# Design review: a nanobody against a Neptunomonas putative pterin-4-alpha-carbinolamine dehydratase

Target sequence: MSLEQKTCEACRADAPRVEGDALLHYLEQVSQWTLIDESTEAKISRVYTFADFATAWSFVDKVAALAEAEDHHPKLILEWGKVEVCWWTHKITGLHQNDFICAAKTDRIFAQSTDTES

Starting nanobody (numbered sequentially along the chain): QVKLQESGGGLVQPGESLTLSCAVSVRLDSRNLLGWYRQAPGKQREMVASILYSGRAYYLDSVKGRFTVSRDNTKNTVKLQMNSLKPEDTAIYYCNAFIREGGRNHFYWGQGTQVTVSS

A model of the two together, with the target as the first chain:
Amino acid sequence: MSLEQKTCEACRADAPRVEGDALLHYLEQVSQWTLIDESTEAKISRVYTFADFATAWSFVDKVAALAEAEDHHPKLILEWGKVEVCWWTHKITGLHQNDFICAAKTDRIFAQSTDTES
Amino acid sequence: QVKLQESGGGLVQPGESLTLSCAVSVRLDSRNLLGWYRQAPGKQREMVASILYSGRAYYLDSVKGRFTVSRDNTKNTVKLQMNSLKPEDTAIYYCNAFIREGGRNHFYWGQGTQVTVSS
Repeated sequence: MSLEQKTCEACRADAPRVEGDALLHYLEQVSQWTLIDESTEAKISRVYTFADFATAWSFVDKVAALAEAEDHHPKLILEWGKVEVCWWTHKITGLHQNDFICAAKTDRIFAQSTDTES
Repeated sequence: QVKLQESGGGLVQPGESLTLSCAVSVRLDSRNLLGWYRQAPGKQREMVASILYSGRAYYLDSVKGRFTVSRDNTKNTVKLQMNSLKPEDTAIYYCNAFIREGGRNHFYWGQGTQVTVSS
């Protein structure tokens, strides 16, 4: 089962972080996402580009709907022609499988939007 | 071209220590995951340790408390301090790096360095 076909699950406060070999395998599956490891917690981020603000905004709405459906919520930065999406899990101060599931689904949403507009 | 070069392997007695070092040919930053794998004859390669930019490290259970991974982001090196070595630690040790290049993540390996702990 590919990541985009999975559903996020409730994350317990004592859930183990995605680390080591598992982290590498997930990063390979979401190869366009950037690992960001700063002093507080590890995150993954991707910047998507669009023709204008309205198209970027439509993408944000779809990602927000995904977040509500999965009960897992990202940081979203909307600019003219750009959206940055950042996933991580506050409860464990780092990365959980849910973050990679949601990253893969975010990529799917983007791919569908570009197919529709081509 | 990203290149990884290990050094510091050798032959030691049980209970002794070794420090492995790996030089990485590109600048390290917060997007890199660095680490060490090992492969003993007839066995599958296994991750021994990995380290994030922040210094957060993961260790294989059998080496926890004995091995310490570290990285120097200004000198582009990653090190593995191996203490209390056991015959079971005998393997070829590979440095590895997960590095973002051209908008994608790539996985690189060194050539390996032999560590032998006499039985």

All structures and effects on binding were computed by a model, not measured.

## Round 1: Phe98 to Ile

Changing Phe98 to Ile in CDR3 was predicted to stabilize binding. Both side chains rested against the target's helical Leu24 and Leu27, and the binder's Phe107 now also reached Leu27. The smaller residue may have let its neighbours settle around these leucines. This variant became the parent sequence.

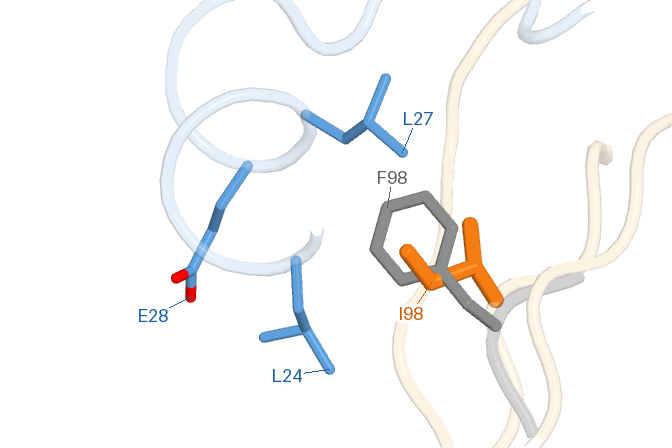
Phe98 to Ile beside target Leu24, Leu27 and Glu28, with the old side chain gray, the new one orange and target residues blue. Each close-up shows one of several predicted models, with close polar atoms joined by dashes; the text goes by what most predictions agree on, which may be fewer bonds.

## Round 2: Ser30 to Thr

Per the model, Ser30 to Thr in CDR1 probably did not alter affinity. Serine had hydrogen-bonded to target Glu38, whereas threonine made a backbone-to-backbone bond with target Asp37, apparently an even trade. The change was not kept.

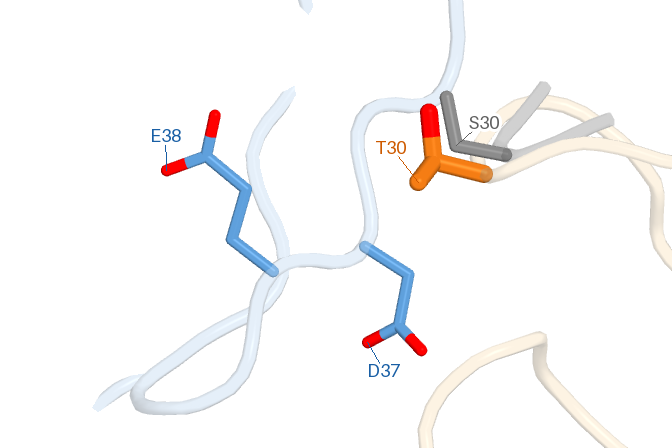
Ser30 to Thr near target Asp37 and Glu38.

## Round 3: Asn105 to Tyr

Once Asn105 to Tyr was introduced in CDR3, the predicted interaction weakened sharply. Asparagine had hydrogen-bonded to the backbone of target Ser31 and Trp33. The variant could not be placed reliably, so its contacts were unknown, but a bulky ring probably could not replace a compact amide against that loop. Asn105 stayed.

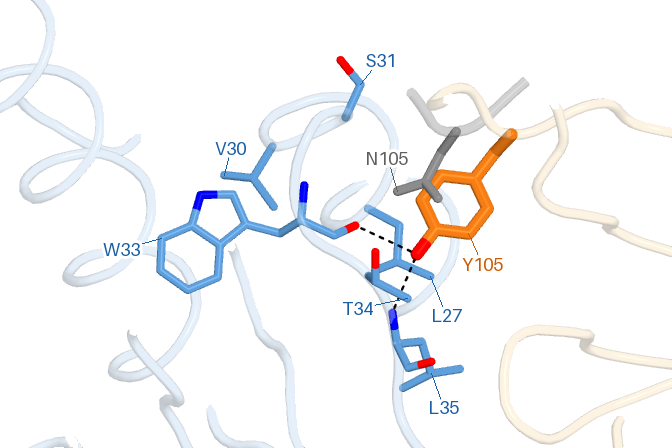
Asn105 to Tyr near target Leu27, Ser31 and Trp33.

## Round 4: Leu52 to Ile

Introducing Leu52 to Ile in CDR2 decreased predicted affinity. Both isomers lay against Asp37 on a target strand, and the binder's Arg100 even regained a bond to the backbone of target Gln32. The contacts did not explain the loss, and leucine was retained.

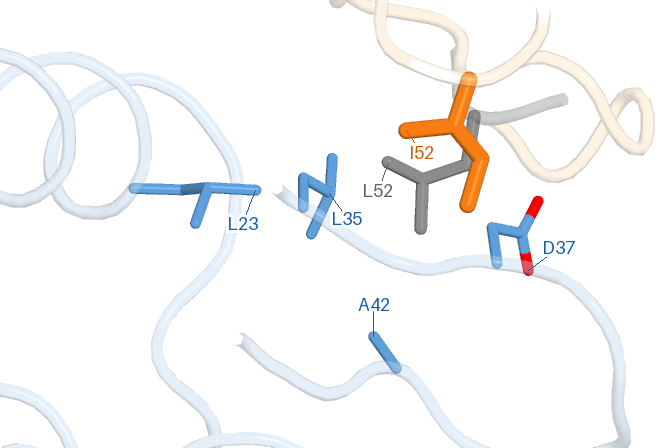
Leu52 to Ile among target Leu23, Leu35, Asp37 and Ala42.

## Round 5: Phe107 to Leu

With Phe107 to Leu in CDR3, the modelled binder held the target far more firmly. Leucine kept the ring's contacts with target Leu24 and Glu28 but gave up Leu27. The binder's Ile98 also left Leu27, while its Leu33 gained that contact. As in round 1, an aliphatic side chain seemed to fit this helix better than a ring. The change joined the parent sequence.

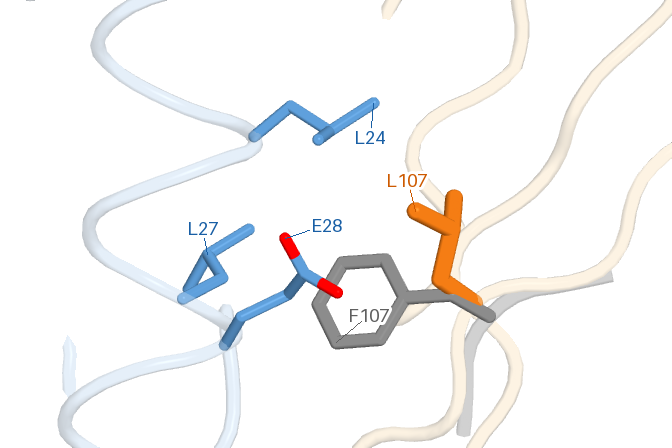
Phe107 to Leu beside target Leu24, Leu27 and Glu28.

## Round 6: Ser30 to Arg and Arg100 to Pro

Carrying Ser30 to Arg and Arg100 to Pro, the binder was expected to attach more firmly. Position 30 exchanged its bond to target Glu38 for bonds to the backbone of target Asp37. In CDR3, proline still touched target Thr34 but lost arginine's hydrogen bonds to Thr34 and Trp33. Better backbone anchoring or a stiffer loop could have helped, though neither change was tested alone. Both entered the parent sequence.

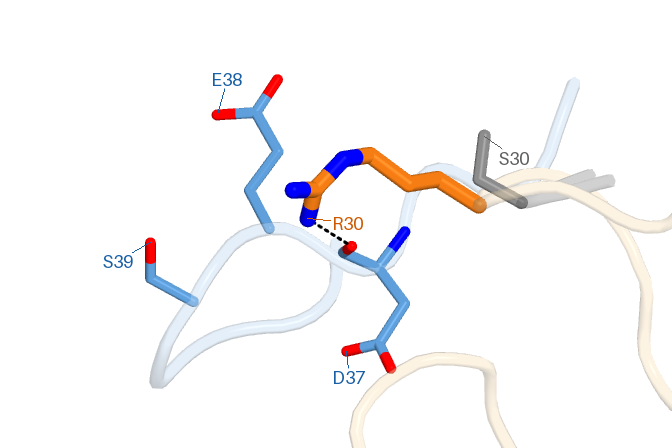
Ser30 to Arg near target Asp37, Glu38 and Ser39.

## Round 7: Ile98 to Phe

Reverting Ile98 to Phe was computed to destabilize binding. The ring reached beyond target Leu24 to Leu27 and Glu28, but the binder's Asn105 lost a hydrogen bond to the Leu27 backbone. The added bulk may have disturbed its neighbours, and isoleucine stayed.

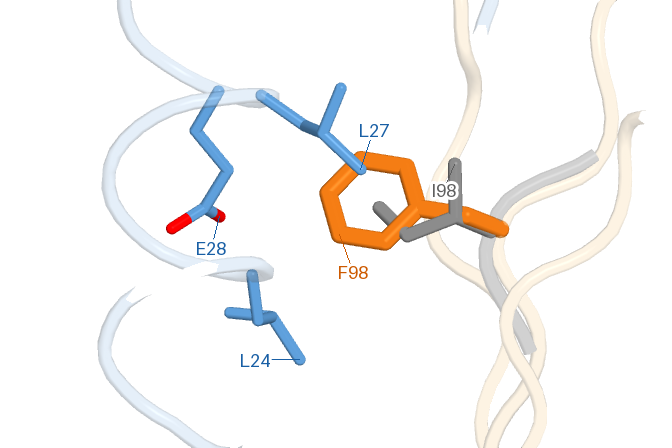
Ile98 to Phe beside target Leu24, Leu27 and Glu28.

## Round 8: Leu52 to Asn

According to the model, Leu52 to Asn probably lowered affinity greatly. Asparagine added a hydrogen bond to target Asp37, yet the binder's Asn105 lost bonds to the backbone of target Leu27 and Ser31, and its Tyr58 left target Glu19. Leucine's particular nonpolar shape may have helped seat the wider interface. The change was dropped.

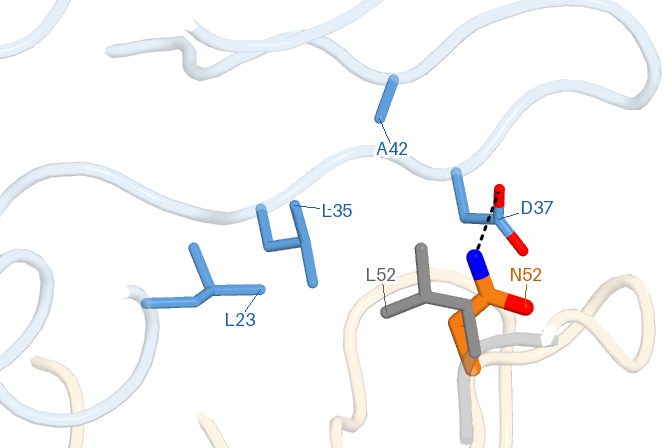
Leu52 to Asn among target Leu23, Leu35, Asp37 and Ala42.

## Round 9: Arg104 to Gln

After Arg104 to Gln was made in CDR3, the predicted interaction persisted essentially unaltered. Glutamine preserved the hydrogen bond to target Ser31 while losing contact with Gln32, suggesting that the bond mattered more than the charge. The parent sequence kept arginine.

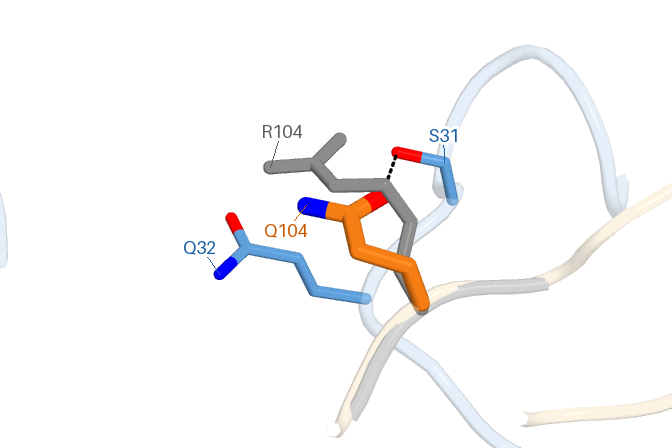
Arg104 to Gln beside target Ser31 and Gln32.

## Round 10: Arg30 to Gly and Pro100 to Arg

Introducing Arg30 to Gly together with Pro100 to Arg decreased computed affinity. Glycine kept the main-chain bond with target Asp37 and added one to Glu38, but lacked arginine's further bond to the Asp37 backbone. Arg100 recovered its bonds to target Trp33 and Thr34. Greater loop flexibility might have outweighed these gains, but the two effects could not be separated. Neither change was kept.

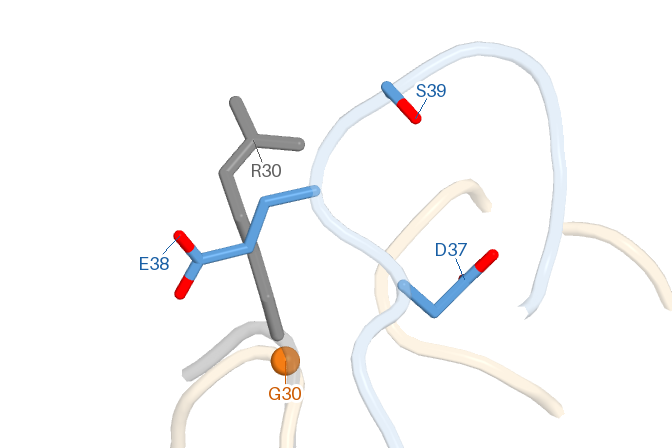
Arg30 to Gly near target Asp37, Glu38 and Ser39.

## Round 11: Arg104 to Pro

With Arg104 to Pro, the binder was predicted to hold the target less firmly. Proline touched target Ser31 without hydrogen-bonding to it, and the binder's Pro100 came away from target Thr34. Since glutamine had been tolerated, the lost bond or a constrained backbone seemed likelier causes than the lost charge. Arg104 remained.

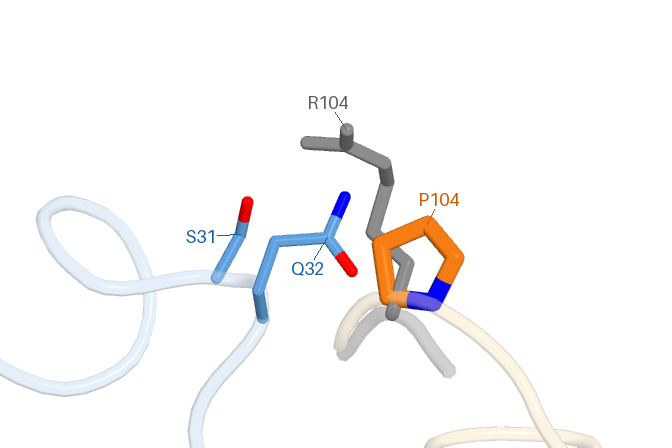
Arg104 to Pro beside target Ser31 and Gln32.

## Round 12: Leu52 to Thr

Carrying Leu52 to Thr, the modelled binder attached less firmly. Threonine added a hydrogen bond to target Asp37, while the binder's Tyr53 stopped nestling against that residue. With isoleucine, asparagine and threonine all trailing leucine, shape appeared to count for more than an extra bond. The change was set aside.

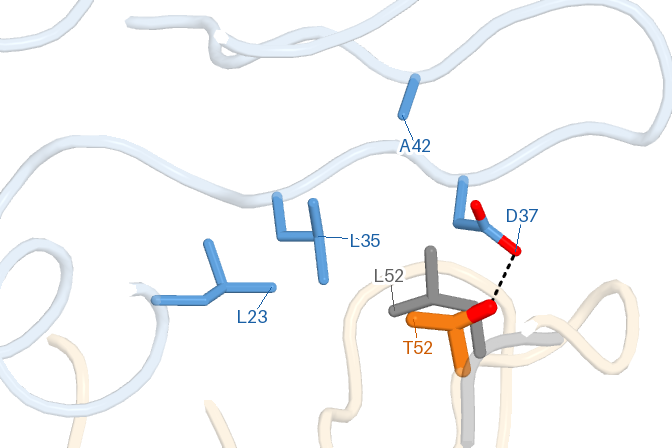
Leu52 to Thr among target Leu23, Leu35, Asp37 and Ala42.

## Round 13: Arg30 to Lys and Arg104 to Pro

The pairing of Arg30 to Lys with Arg104 to Pro was predicted to destabilize binding. Lysine lost one bond to the target's Asp37 backbone but touched Ile36 and formed a salt bridge with Glu38. Pro104 again lacked the bond to target Ser31. Proline alone had already been unfavorable, so lysine's own effect remained unclear. Neither was carried forward.

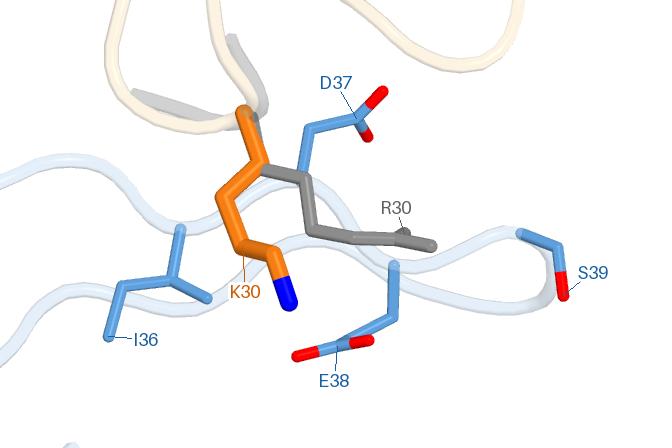
Arg30 to Lys near target Ile36, Asp37 and Glu38.

## Round 14: Leu52 to His and Asn105 to Ser

Per the model, Leu52 to His with Asn105 to Ser probably lowered affinity by a wide margin. Histidine only grazed target Asp37 and Ala42. Serine made just marginal contact with target Leu35, losing asparagine's bonds to the backbone of Leu27, Ser31 and Trp33. Both positions had already been sensitive, so either could have been responsible. Both changes were discarded.

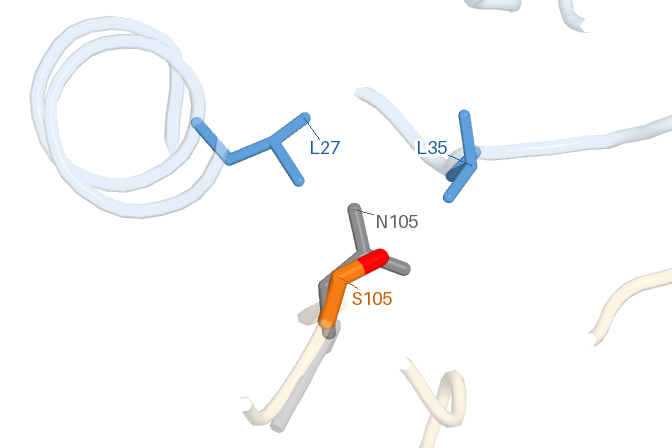
Asn105 to Ser near target Leu27 and Leu35, with the old binder laid onto the new pose.

## Round 15: Arg31 to Tyr and Pro100 to Tyr

Once Arg31 to Tyr in CDR1 and Pro100 to Tyr were introduced, the computed interaction weakened. Position 31 shifted from target Thr34 to Ile36. Tyr100 spread across target Gln32, Trp33 and Thr34 and bonded to the Gln32 backbone, while the binder's Arg104 lost contact with Gln32. The contacts did not clearly explain the decline or single out either ring. The parent sequence stood.

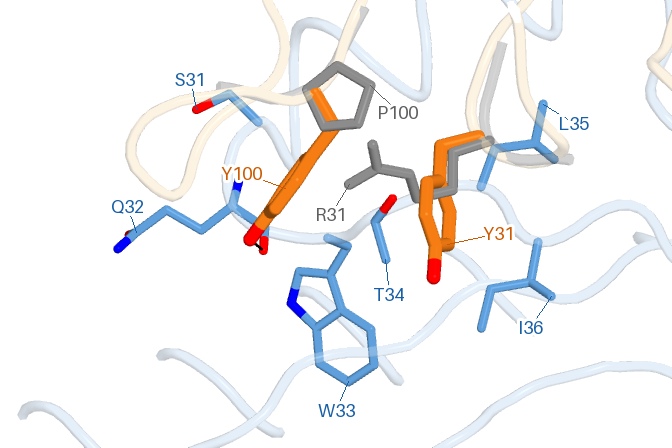
Pro100 to Tyr and Arg31 to Tyr along target residues Ser31 to Ile36.

## Round 16: Ser50 to His

Introducing Ser50 to His in CDR2 reduced predicted affinity. Serine had scarcely reached target Gly20, whereas histidine pressed against Glu19 and Gly20 and bonded to the Gly20 backbone. The binder's framework Met47 lost contact with target Asp21, so the larger side chain may have crowded this corner. Serine stayed.

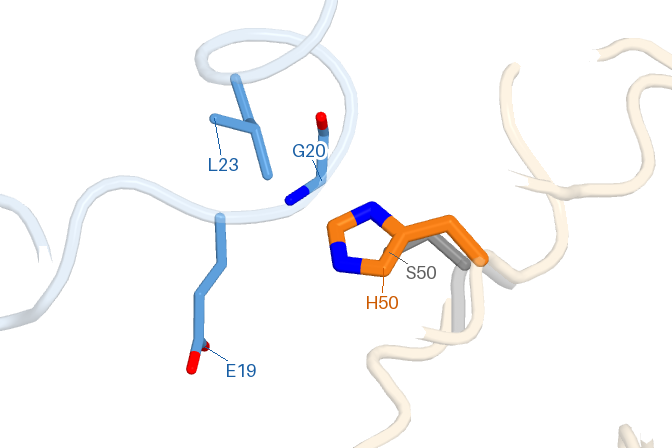
Ser50 to His beside target Glu19, Gly20 and Leu23.

## Round 17: Leu33 to Phe

With Leu33 to Phe in CDR1, the modelled binder held the target about as firmly. The ring retained target Leu23 and Leu24 and swapped Leu27 for Gly20. The binder's Ile98 picked up Leu27 while its Leu107 left Leu24, suggesting an even reshuffling of nonpolar contacts. The change was not adopted.

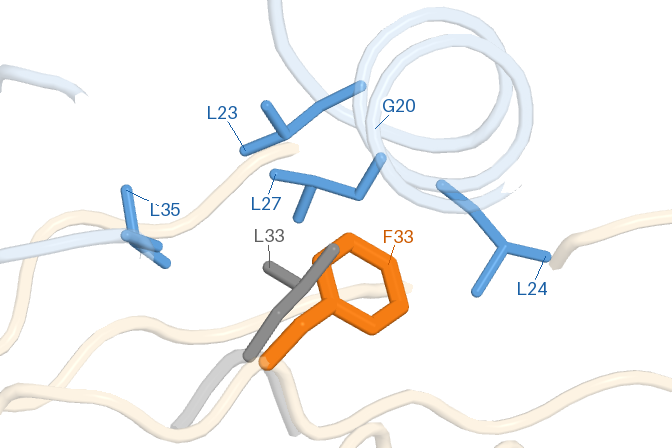
Leu33 to Phe near target Gly20, Leu23, Leu24 and Leu27.

## The final design and what the target wants

The best design came from round 6 and carried Ser30 to Arg, Phe98 to Ile, Arg100 to Pro and Phe107 to Leu. It was predicted to bind far better than the starting nanobody, with a confidently modelled interface.

Final sequence: QVKLQESGGGLVQPGESLTLSCAVSVRLDRRNLLGWYRQAPGKQREMVASILYSGRAYYLDSVKGRFTVSRDNTKNTVKLQMNSLKPEDTAIYYCNAIIPEGGRNHLYWGQGTQVTVSS

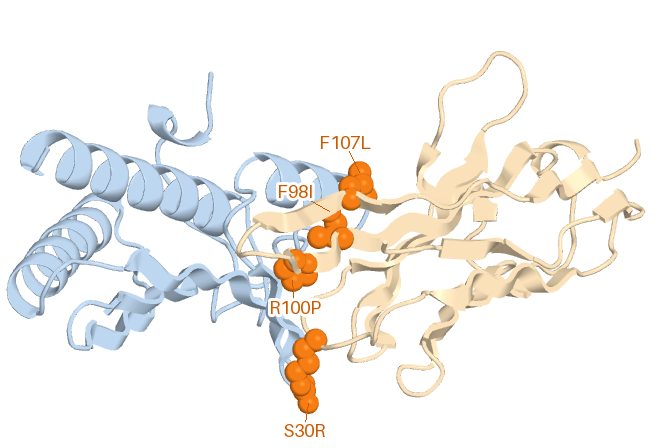
The whole final complex, with the target pale blue, the binder pale orange and side chains that differ from the start shown as orange spheres.

The predictions favored nonpolar cover over the target's Leu23, Leu24 and Leu27: aliphatic Ile98 and Leu107 on the binder, with leucine or phenylalanine at 33. Along the target's Leu27 to Trp33 stretch, they favored binder Asn105 bonding to the backbone and a polar residue at 104, arginine or glutamine, bonding to Ser31.

Around target Asp37, they favored binder Leu52, and Arg30 when paired with Pro100 over target Thr34. Binder Tyr53 and Ser54 also bonded to Asp37, and framework Tyr37 to target Asp21, though these positions were never varied.

The predictions argued against phenylalanine at binder positions 98 and 107, histidine at 50, proline at 104, tyrosines at 31 and 100 together, and every tested replacement of Leu52 or Asn105. Extra hydrogen bonds or contacts often accompanied weaker predicted binding, so the fit of the whole interface seemed to matter more.